Scientist: A phenylalanine on this target, the At2g35280-like TPR domain-containing protein from Arachis, lies against two helices of our 66-residue minibinder.

The target is MHQQGRNFLARCRQSGHLEILFRDAVSDLFLGGCHFAGMEMMHAVAAHGHSAAQYTVSMMLMLGDDVEAKNKGLETFRGLEAVGSLTICKLVFRDVIQGSWTHLRHVPVLNGENLVCVSHACPSRGNMGAIYHHQRYGRGWHVNDGDGGAAHIPCVHCRADYKLILFVHLFDS

The starting binder is SPFRDTPLFRRLLRLILRLYRRFKRGQISFAEFDEQVDRAIDRAGLTEEEADELVDAFNRRIARMR

Predicted structure:
């Protein structure tokens, strides 16, 4: 079946209902639904232009072990970063899970040995946890870049690692 | 809308909801869901406006369920 006219998600987008499907996909992924169905819907909604779905796909792909998937996640990350929407997307995602935090399932976890930045020559590699802790519990993380304090980090791969830390900590009780 | 009050509308909405639940259970892919919805709309001969009304009703039902 070719998409040569209107299809289900295009009709949803035209009527402003992608947000409903985004929230339903988040529920499947993290609130006890079918994880595979949740990821399929999230990819589909992201492909139809939903920014918070693109953010979610980016984070989930970059958290995984597959190099090709991580690269795709980074490409999506760079696109969201370029238009300055990362922080807004994070807050939209947070709003969905924050209403149901006591029922979270399949919570993503960080693996310090599975960083997006793999360059041994990068001076910031591996330091994003320390930067996060300083900004979160020190003088504050109020940042003028609209991106949670990542703008001063010159390596895009380390900026992605920093945003993964922010994403994973959304699931903290 | 007179279409929303027809037995055809109710049947189609129930069909789409059933297909969506099968998708959420992992029984069919999203591509299969999308294809089956398109086929149901085509087989019923819906106008674009009727198809939009049907999909709108589906989404409002999903939003109400949460």
């Amino acid at each position: 079946m070719h998409q040569q006219g209107r299809n289900f998600l295009a009709r949803c987008r035209q009527s402003g209902h992608l947000e409903i499907l985004f929230r339903d996909a988040v529920s499947d992924l993290f609130l006890g639904g079918c994880h595979f169905a949740g990821m399929e819907m999230m990819h589909a909604v992201a492909a139809h232009g939903h920014s918070a779905a693109q953010y979610t796909v980016s984070m989930m792909l970059m958290l995984g072990d597959d190099v090709e998937a991580k690269n795709k996640g980074l490409e999506t990350f760079r696109g969201l970063e370029a238009v300055g929407s990362l922080t807004i997307c994070k807050l939209v995602f947070r709003d969905v899970i924050q209403g149901s935090w006591t029922h979270l399932r399949h919570v993503p976890v960080l693996n310090g040995e599975n960083l997006v930045c793999v360059s041994h020559a990068c001076p910031s590699r591996g330091n994003m946890g320390a930067i996060y802790h300083h900004q979160r519990y020190g003088r504050g993380w109020h940042v003028n870049d609209g991106d949670g304090g990542a703008a001063h980090i010159p390596c895009v791969h380390c900026r992605a690692d920093y945003k993964l830390i922010l994403f994973v900590h959304l699931f903290d009780s | 809308s007179p279409f929303r009050d027809t037995p055809l509308f109710r049947r189609l909405l129930r069909l789409i909801l059933r297909l969506y639940r099968r998708f959420k259970r992992g029984q069919i892919s999203f591509a299969e869901f999308d294809e089956q919805v398109d086929r149901a709309i085509d087989r019923a001969g819906l106008t674009e406006e009727e198809a939009d009304e049907l999909v709108d009703a589906f989404n409002r039902r999903i939003a109400r369920m949460r």

What surrounds that ring?

Colleague: That is target Phe8, met by binder helices 2 and 3. Helix 3 also reaches target Arg6, Arg11, His17 and Ile20, while helix 1 faces target Asp24, Asp28 and Met41. All structures and binding outcomes here are computed, not measured.

Scientist: Each mutant is made from the parent, the best binder so far. How does one with serine 29 to tyrosine, aspartate 38 to leucine and alanine 51 to glutamine bind?

Colleague: Far more weakly, by prediction. Binder Ser29 and Asp38 only graze the target, while Ala51 rests against target Arg11. The mutant has no reliable docked structure, and no single mutation can be blamed.

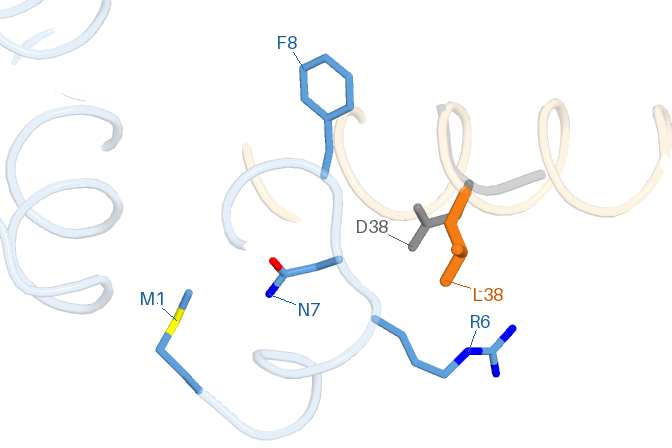
Aspartate 38 to leucine near target Arg6, Asn7 and Phe8, with the old side chain gray, the new one orange and target residues blue. Each close-up shows one of several predicted models, with close polar atoms joined by dashes; some don't hold up in repeat predictions, and the text doesn't count them.

Scientist: Does phenylalanine 33 to tyrosine gain or lose affinity?

Colleague: It loses a great deal of predicted affinity. Phe33, on helix 2, lies against target Phe8, and the mutant cannot be placed with confidence. The added hydroxyl may be costly to bury in that nonpolar contact.

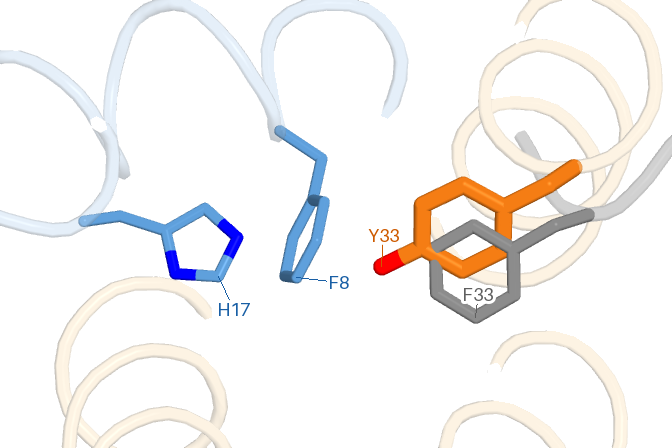
Phenylalanine 33 to tyrosine, with target Phe8 and His17.

Scientist: What would you expect from phenylalanine 23 to alanine?

Colleague: Expect much weaker binding. Phe23 extends from helix 1 over target Ala37, Glu40 and Met41. A methyl group presumably cannot cover that patch, and no dependable complex emerges.

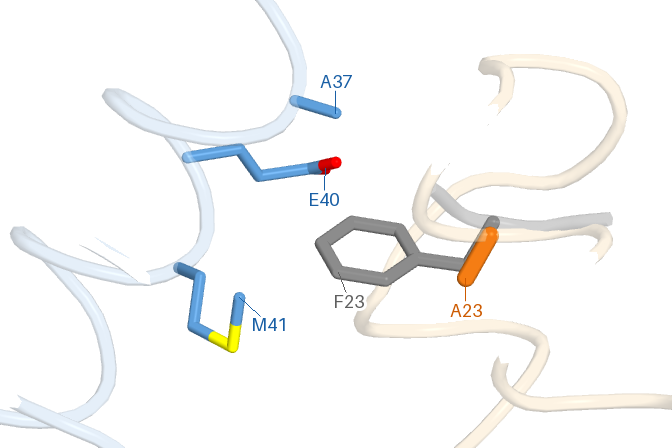
Phenylalanine 23 to alanine, with target Ala37, Glu40 and Met41.

Scientist: Is it a worse binder after alanine 51 to glutamate alone?

Colleague: Yes, it is predicted to bind worse. Glu51, on helix 3, trades alanine's close fit against target Arg11 for salt bridges to target Arg6 and Arg11. Binder Glu48 and Asp52 already pair with those arginines in the parent, so another acid may crowd them.

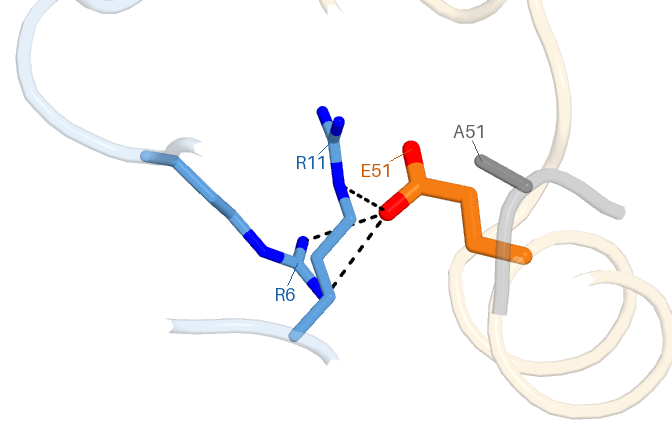
Alanine 51 to glutamate, with target Arg6 and Arg11.

Scientist: After phenylalanine 23 to leucine, phenylalanine 30 to histidine and phenylalanine 58 to methionine, how well does it bind?

Colleague: Probably far less well, with no trustworthy binding arrangement. In the parent, these rings together cover target Phe8, Leu9 and the stretch from Ala37 to Ala44. Less nonpolar coverage could explain it, but the mutations' shares are unknown.

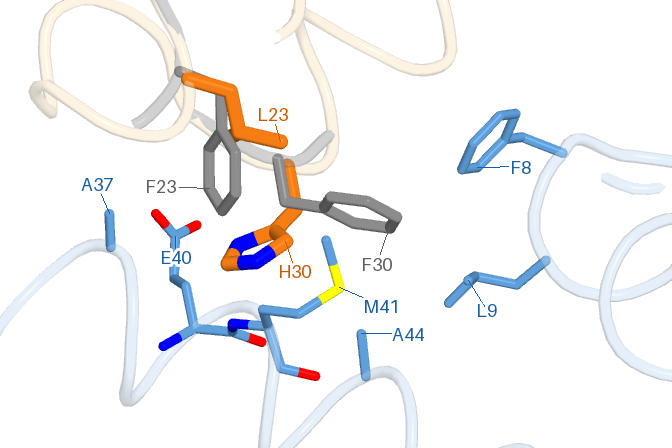
Phenylalanine 30 to histidine and phenylalanine 23 to leucine, laid onto the parent's pose, with target Phe8, Leu9, Glu40 and Met41.

Scientist: Would valine 55 to glutamine loosen the hold?

Colleague: Yes, the predicted hold loosens sharply, and the docking becomes uncertain. Val55, on helix 3, nestles against target Phe8 and Arg11. A longer, polar side chain probably fits that space poorly.

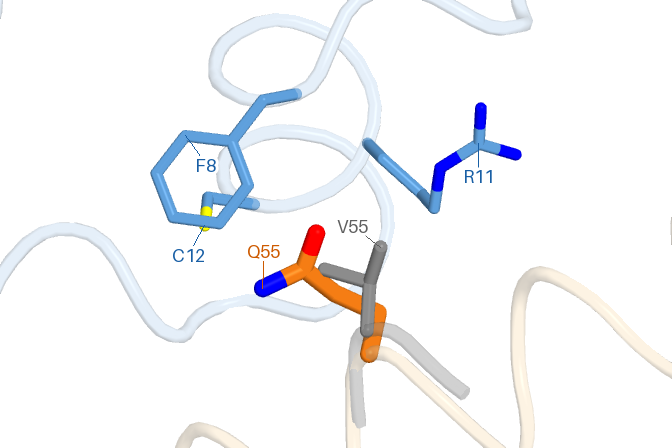
Valine 55 to glutamine, with target Phe8, Arg11 and Cys12.

Scientist: How does asparagine 59 to alanine compare with the parent?

Colleague: It binds more tightly in the prediction and becomes the parent. Both side chains touch target His17, and binder Arg66 gains a hydrogen bond to target Ser27. Alanine may steady helix 3 while sparing the cost of burying an amide.

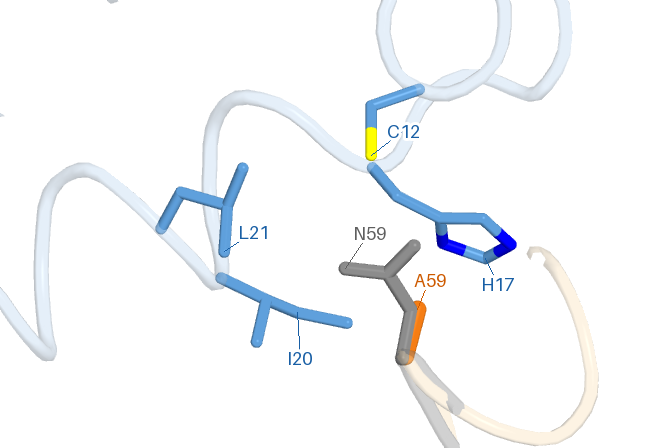
Asparagine 59 to alanine, with target His17, Ile20 and Leu21.

Scientist: Does aspartate 34 to glutamate gain or lose affinity?

Colleague: It gains predicted affinity, so it is carried forward. Asp34, on helix 2, hydrogen-bonds to the backbone of target Phe8, whereas Glu34 lies against target Leu9. The extra reach may help, even though binder Arg66 loses its links to target Asp24 and Ser27.

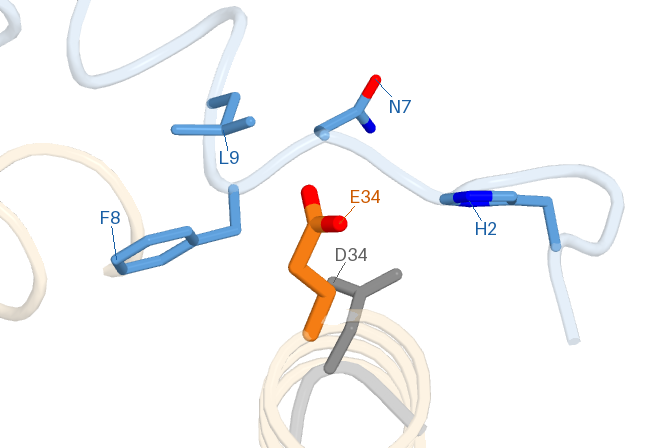
Aspartate 34 to glutamate, with target Asn7, Phe8 and Leu9.

Scientist: What should I expect from glutamate 48 to lysine?

Colleague: Weaker binding is likely. Glu48, on helix 3, forms a salt bridge with target Arg11, while lysine merely brushes Arg11 and Gln14. Replacing attraction with a like charge plausibly explains the loss.

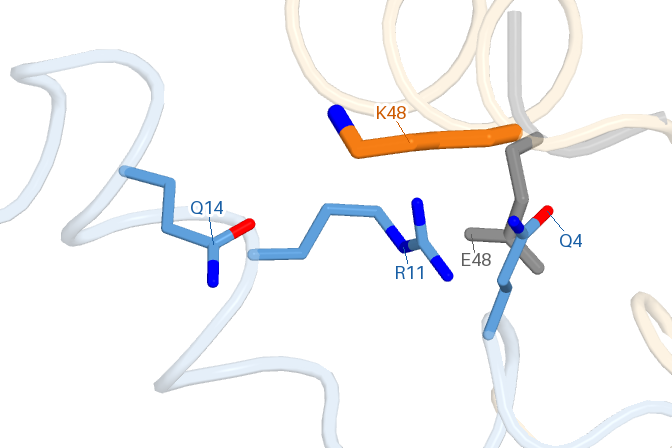
Glutamate 48 to lysine, with target Arg11 and Gln14.

Scientist: Is it a worse binder after glutamate 49 to alanine?

Colleague: No, predicted binding is about the same, and the parent stays. Neither side chain keeps a steady target contact, so this neighboring charge seems dispensable.

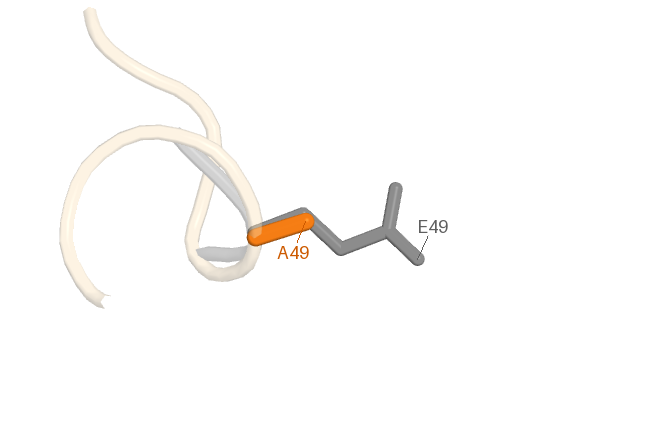
Glutamate 49 to alanine, with no target residue close enough to draw.

Scientist: How well does it bind after tyrosine 20 to lysine?

Colleague: Probably less well than before. Tyr20, on helix 1, hydrogen-bonds to target Asp24 and leans on target Met41. Lysine makes a salt bridge to Asp24 but leaves Met41, and the flexible chain apparently cannot stand in for the ring.

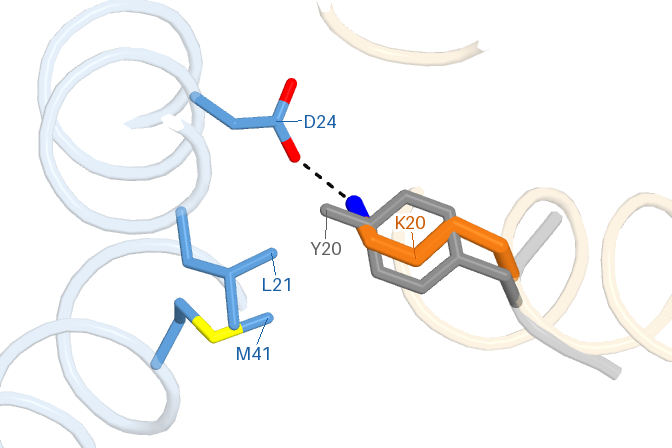
Tyrosine 20 to lysine, with target Leu21, Asp24 and Met41.

Scientist: Would tyrosine 20 to histidine loosen the hold?

Colleague: No, the predicted hold is about unchanged, so Tyr20 stays. Histidine keeps the hydrogen bond to target Asp24. It too leaves target Met41, which suggests that a ring able to hydrogen-bond matters more than that contact.

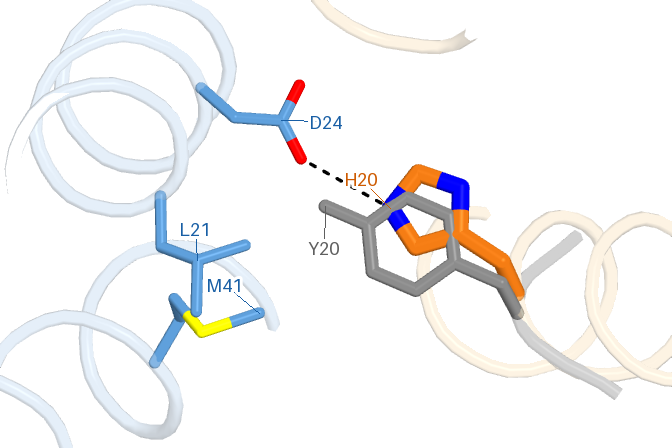
Tyrosine 20 to histidine, with target Leu21, Asp24 and Met41.

Scientist: How does the mutant with isoleucine 41 to leucine, aspartate 56 to glutamate and phenylalanine 58 to leucine bind?

Colleague: More weakly than the parent, by prediction. Binder position 41 still skims target Arg11, Glu56 keeps the hydrogen bond to target His17, and Leu58 still meets target Phe8. These contacts don't explain the drop.

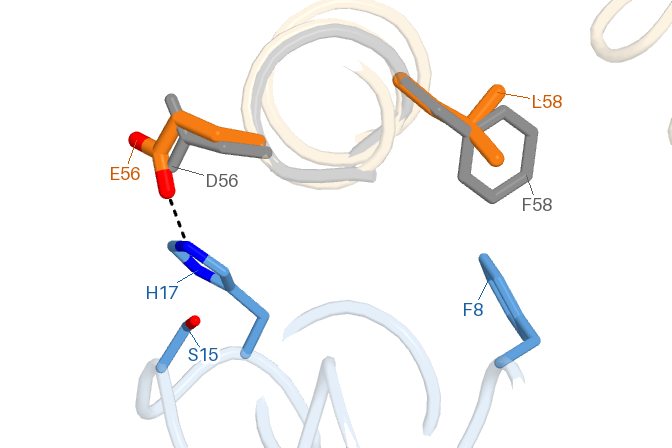
Aspartate 56 to glutamate and phenylalanine 58 to leucine, with target Phe8, Ser15 and His17.

Scientist: Does glutamate 35 to aspartate gain or lose affinity?

Colleague: Neither; predicted affinity is roughly conserved, and the parent stands. This helix 2 position has no lasting target contact with either acid.

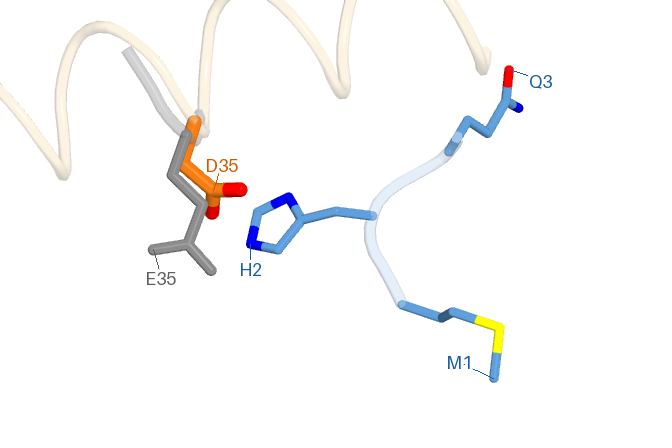
Glutamate 35 to aspartate, with target Met1, His2 and Gln3.

Scientist: What would you expect from phenylalanine 30 to valine, aspartate 42 to glutamate and arginine 60 to glutamate?

Colleague: Expect stronger binding, making this the parent. Val30, on helix 2, gives up target Leu9 but keeps the backbone hydrogen bond to target Glu40 and the contacts with Glu40, Met41 and Ala44. Binder Tyr20 shifts from target Met41 to Leu21, and binder Glu34 gains a hydrogen bond to target Leu9's backbone. Positions 42 and 60 make no steady target contact but could act indirectly, so valine cannot take sole credit.

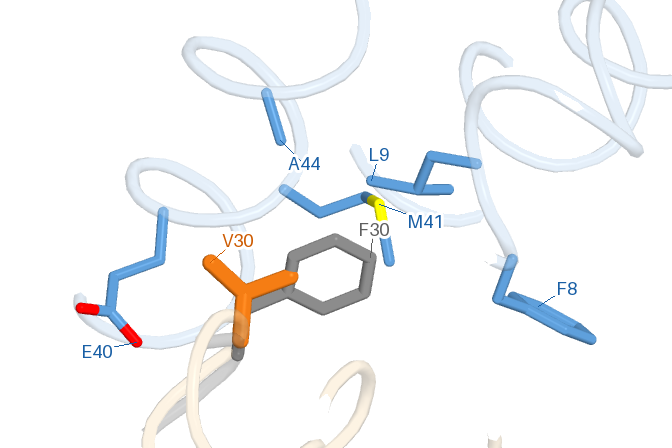
Phenylalanine 30 to valine, with target Leu9, Glu40, Met41 and Ala44.

Scientist: Is it a worse binder after phenylalanine 58 to asparagine?

Colleague: No, it is predicted to bind about the same, and Phe58 is retained. Asparagine still touches target Phe8 from helix 3, though no longer target Leu21. A ring seems optional here, so position 58 may not be what hurt the earlier combinations.

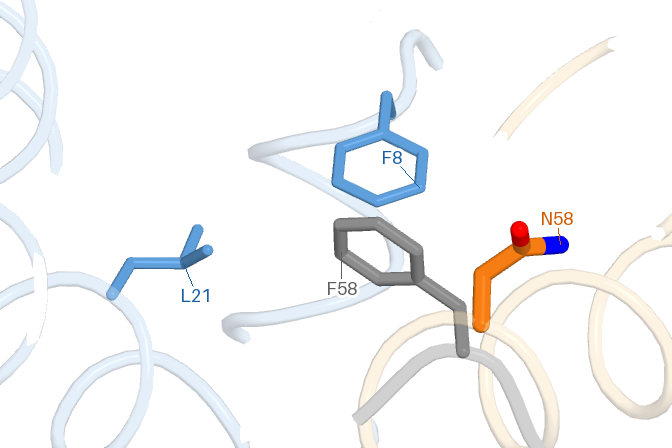
Phenylalanine 58 to asparagine, with target Phe8 and Leu21.

Scientist: After aspartate 38 to serine, how well does it bind?

Colleague: Probably about as well, leaving the parent in place. Asp38, on helix 2, now touches target Asn7 and hydrogen-bonds to target Phe8's backbone. Serine hardly reaches either, so those contacts appear to add little overall.

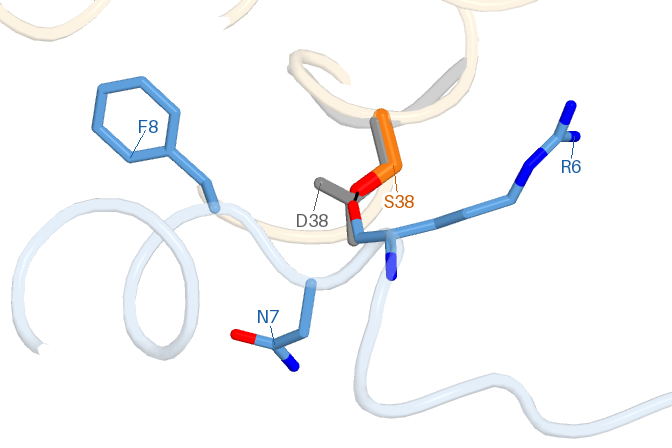
Aspartate 38 to serine, with target Arg6, Asn7 and Phe8.

Scientist: Would tyrosine 20 to leucine, lysine 24 to histidine and valine 30 to tyrosine loosen the hold?

Colleague: Yes, greatly, in a prediction that yields no credible complex. Leucine cannot make Tyr20's hydrogen bond to target Asp24, histidine is a poor substitute in Lys24's salt bridges to target Asp24 and Asp28, and tyrosine adds a bulky polar ring near target Met41. Any of these could contribute.

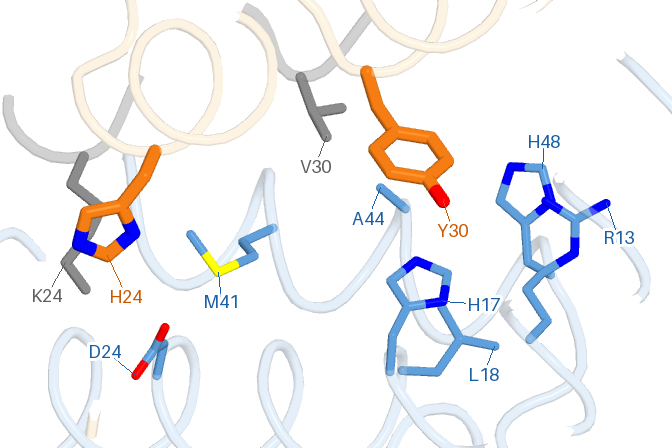
Valine 30 to tyrosine and lysine 24 to histidine, with target residues including Asp24, Met41 and Ala44.

Scientist: How does the mutant with glutamate 34 to glutamine, isoleucine 62 to leucine and alanine 63 to glycine bind?

Colleague: Much as the parent does, by prediction, so it isn't adopted. Gln34 keeps the hydrogen bond to target Leu9's backbone, while Leu62 and Gly63 draw away from target Ile20. The charge at 34 and that close fit may be dispensable, unless the effects cancel.

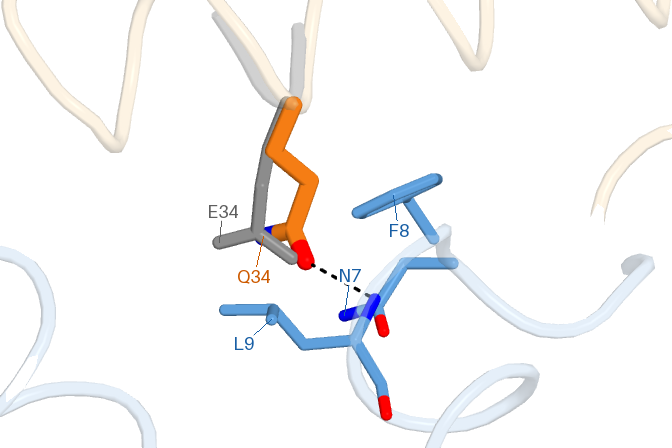
Glutamate 34 to glutamine, with target Asn7, Phe8 and Leu9.

Scientist: Which design is best overall?

Colleague: The one carrying Val30, Glu34, Glu42, Ala59 and Glu60. It is predicted to bind far better than the start, with a confidently modelled interface.

Its sequence is SPFRDTPLFRRLLRLILRLYRRFKRGQISVAEFEEQVDRAIERAGLTEEEADELVDAFAERIARMR

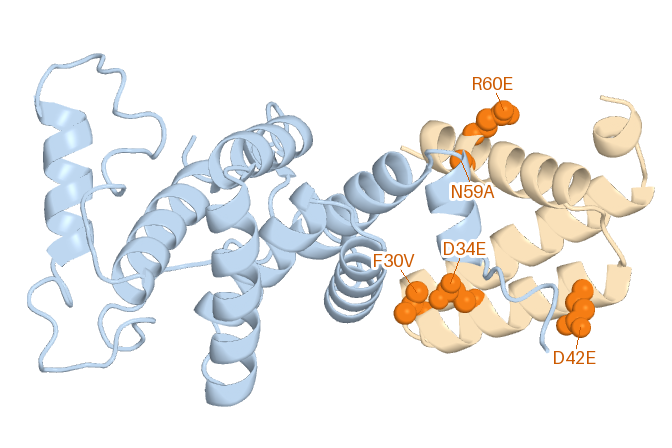
The final complex, with the target pale blue, the binder pale orange and side chains that differ from the start as orange spheres.

Scientist: So what does this target want from a binder?

Colleague: The predictions favor nonpolar side chains around target Phe8, especially binder Phe33 and Val55. Over target Ala37 and Met41 they favor the large Phe23, with valine sufficient at 30. Small alanines suit position 51, beside target Arg11, and position 59, beside target His17.

Among polar contacts, they favor an acid at 48 for target Arg11, a hydrogen-bonding ring at 20 for target Asp24, and glutamate over aspartate at 34, by target Leu9. Binder Lys24, Asp52 and Asp56 also pair with the target, though none is tested alone. Positions 35, 38, 49 and 58 tolerate the single substitutions tried.

The predictions argue against tyrosine at 33, glutamine at 55, alanine at 23 and lysine at 48. They also disfavor lysine at 20 and glutamate at 51, even though both form salt bridges.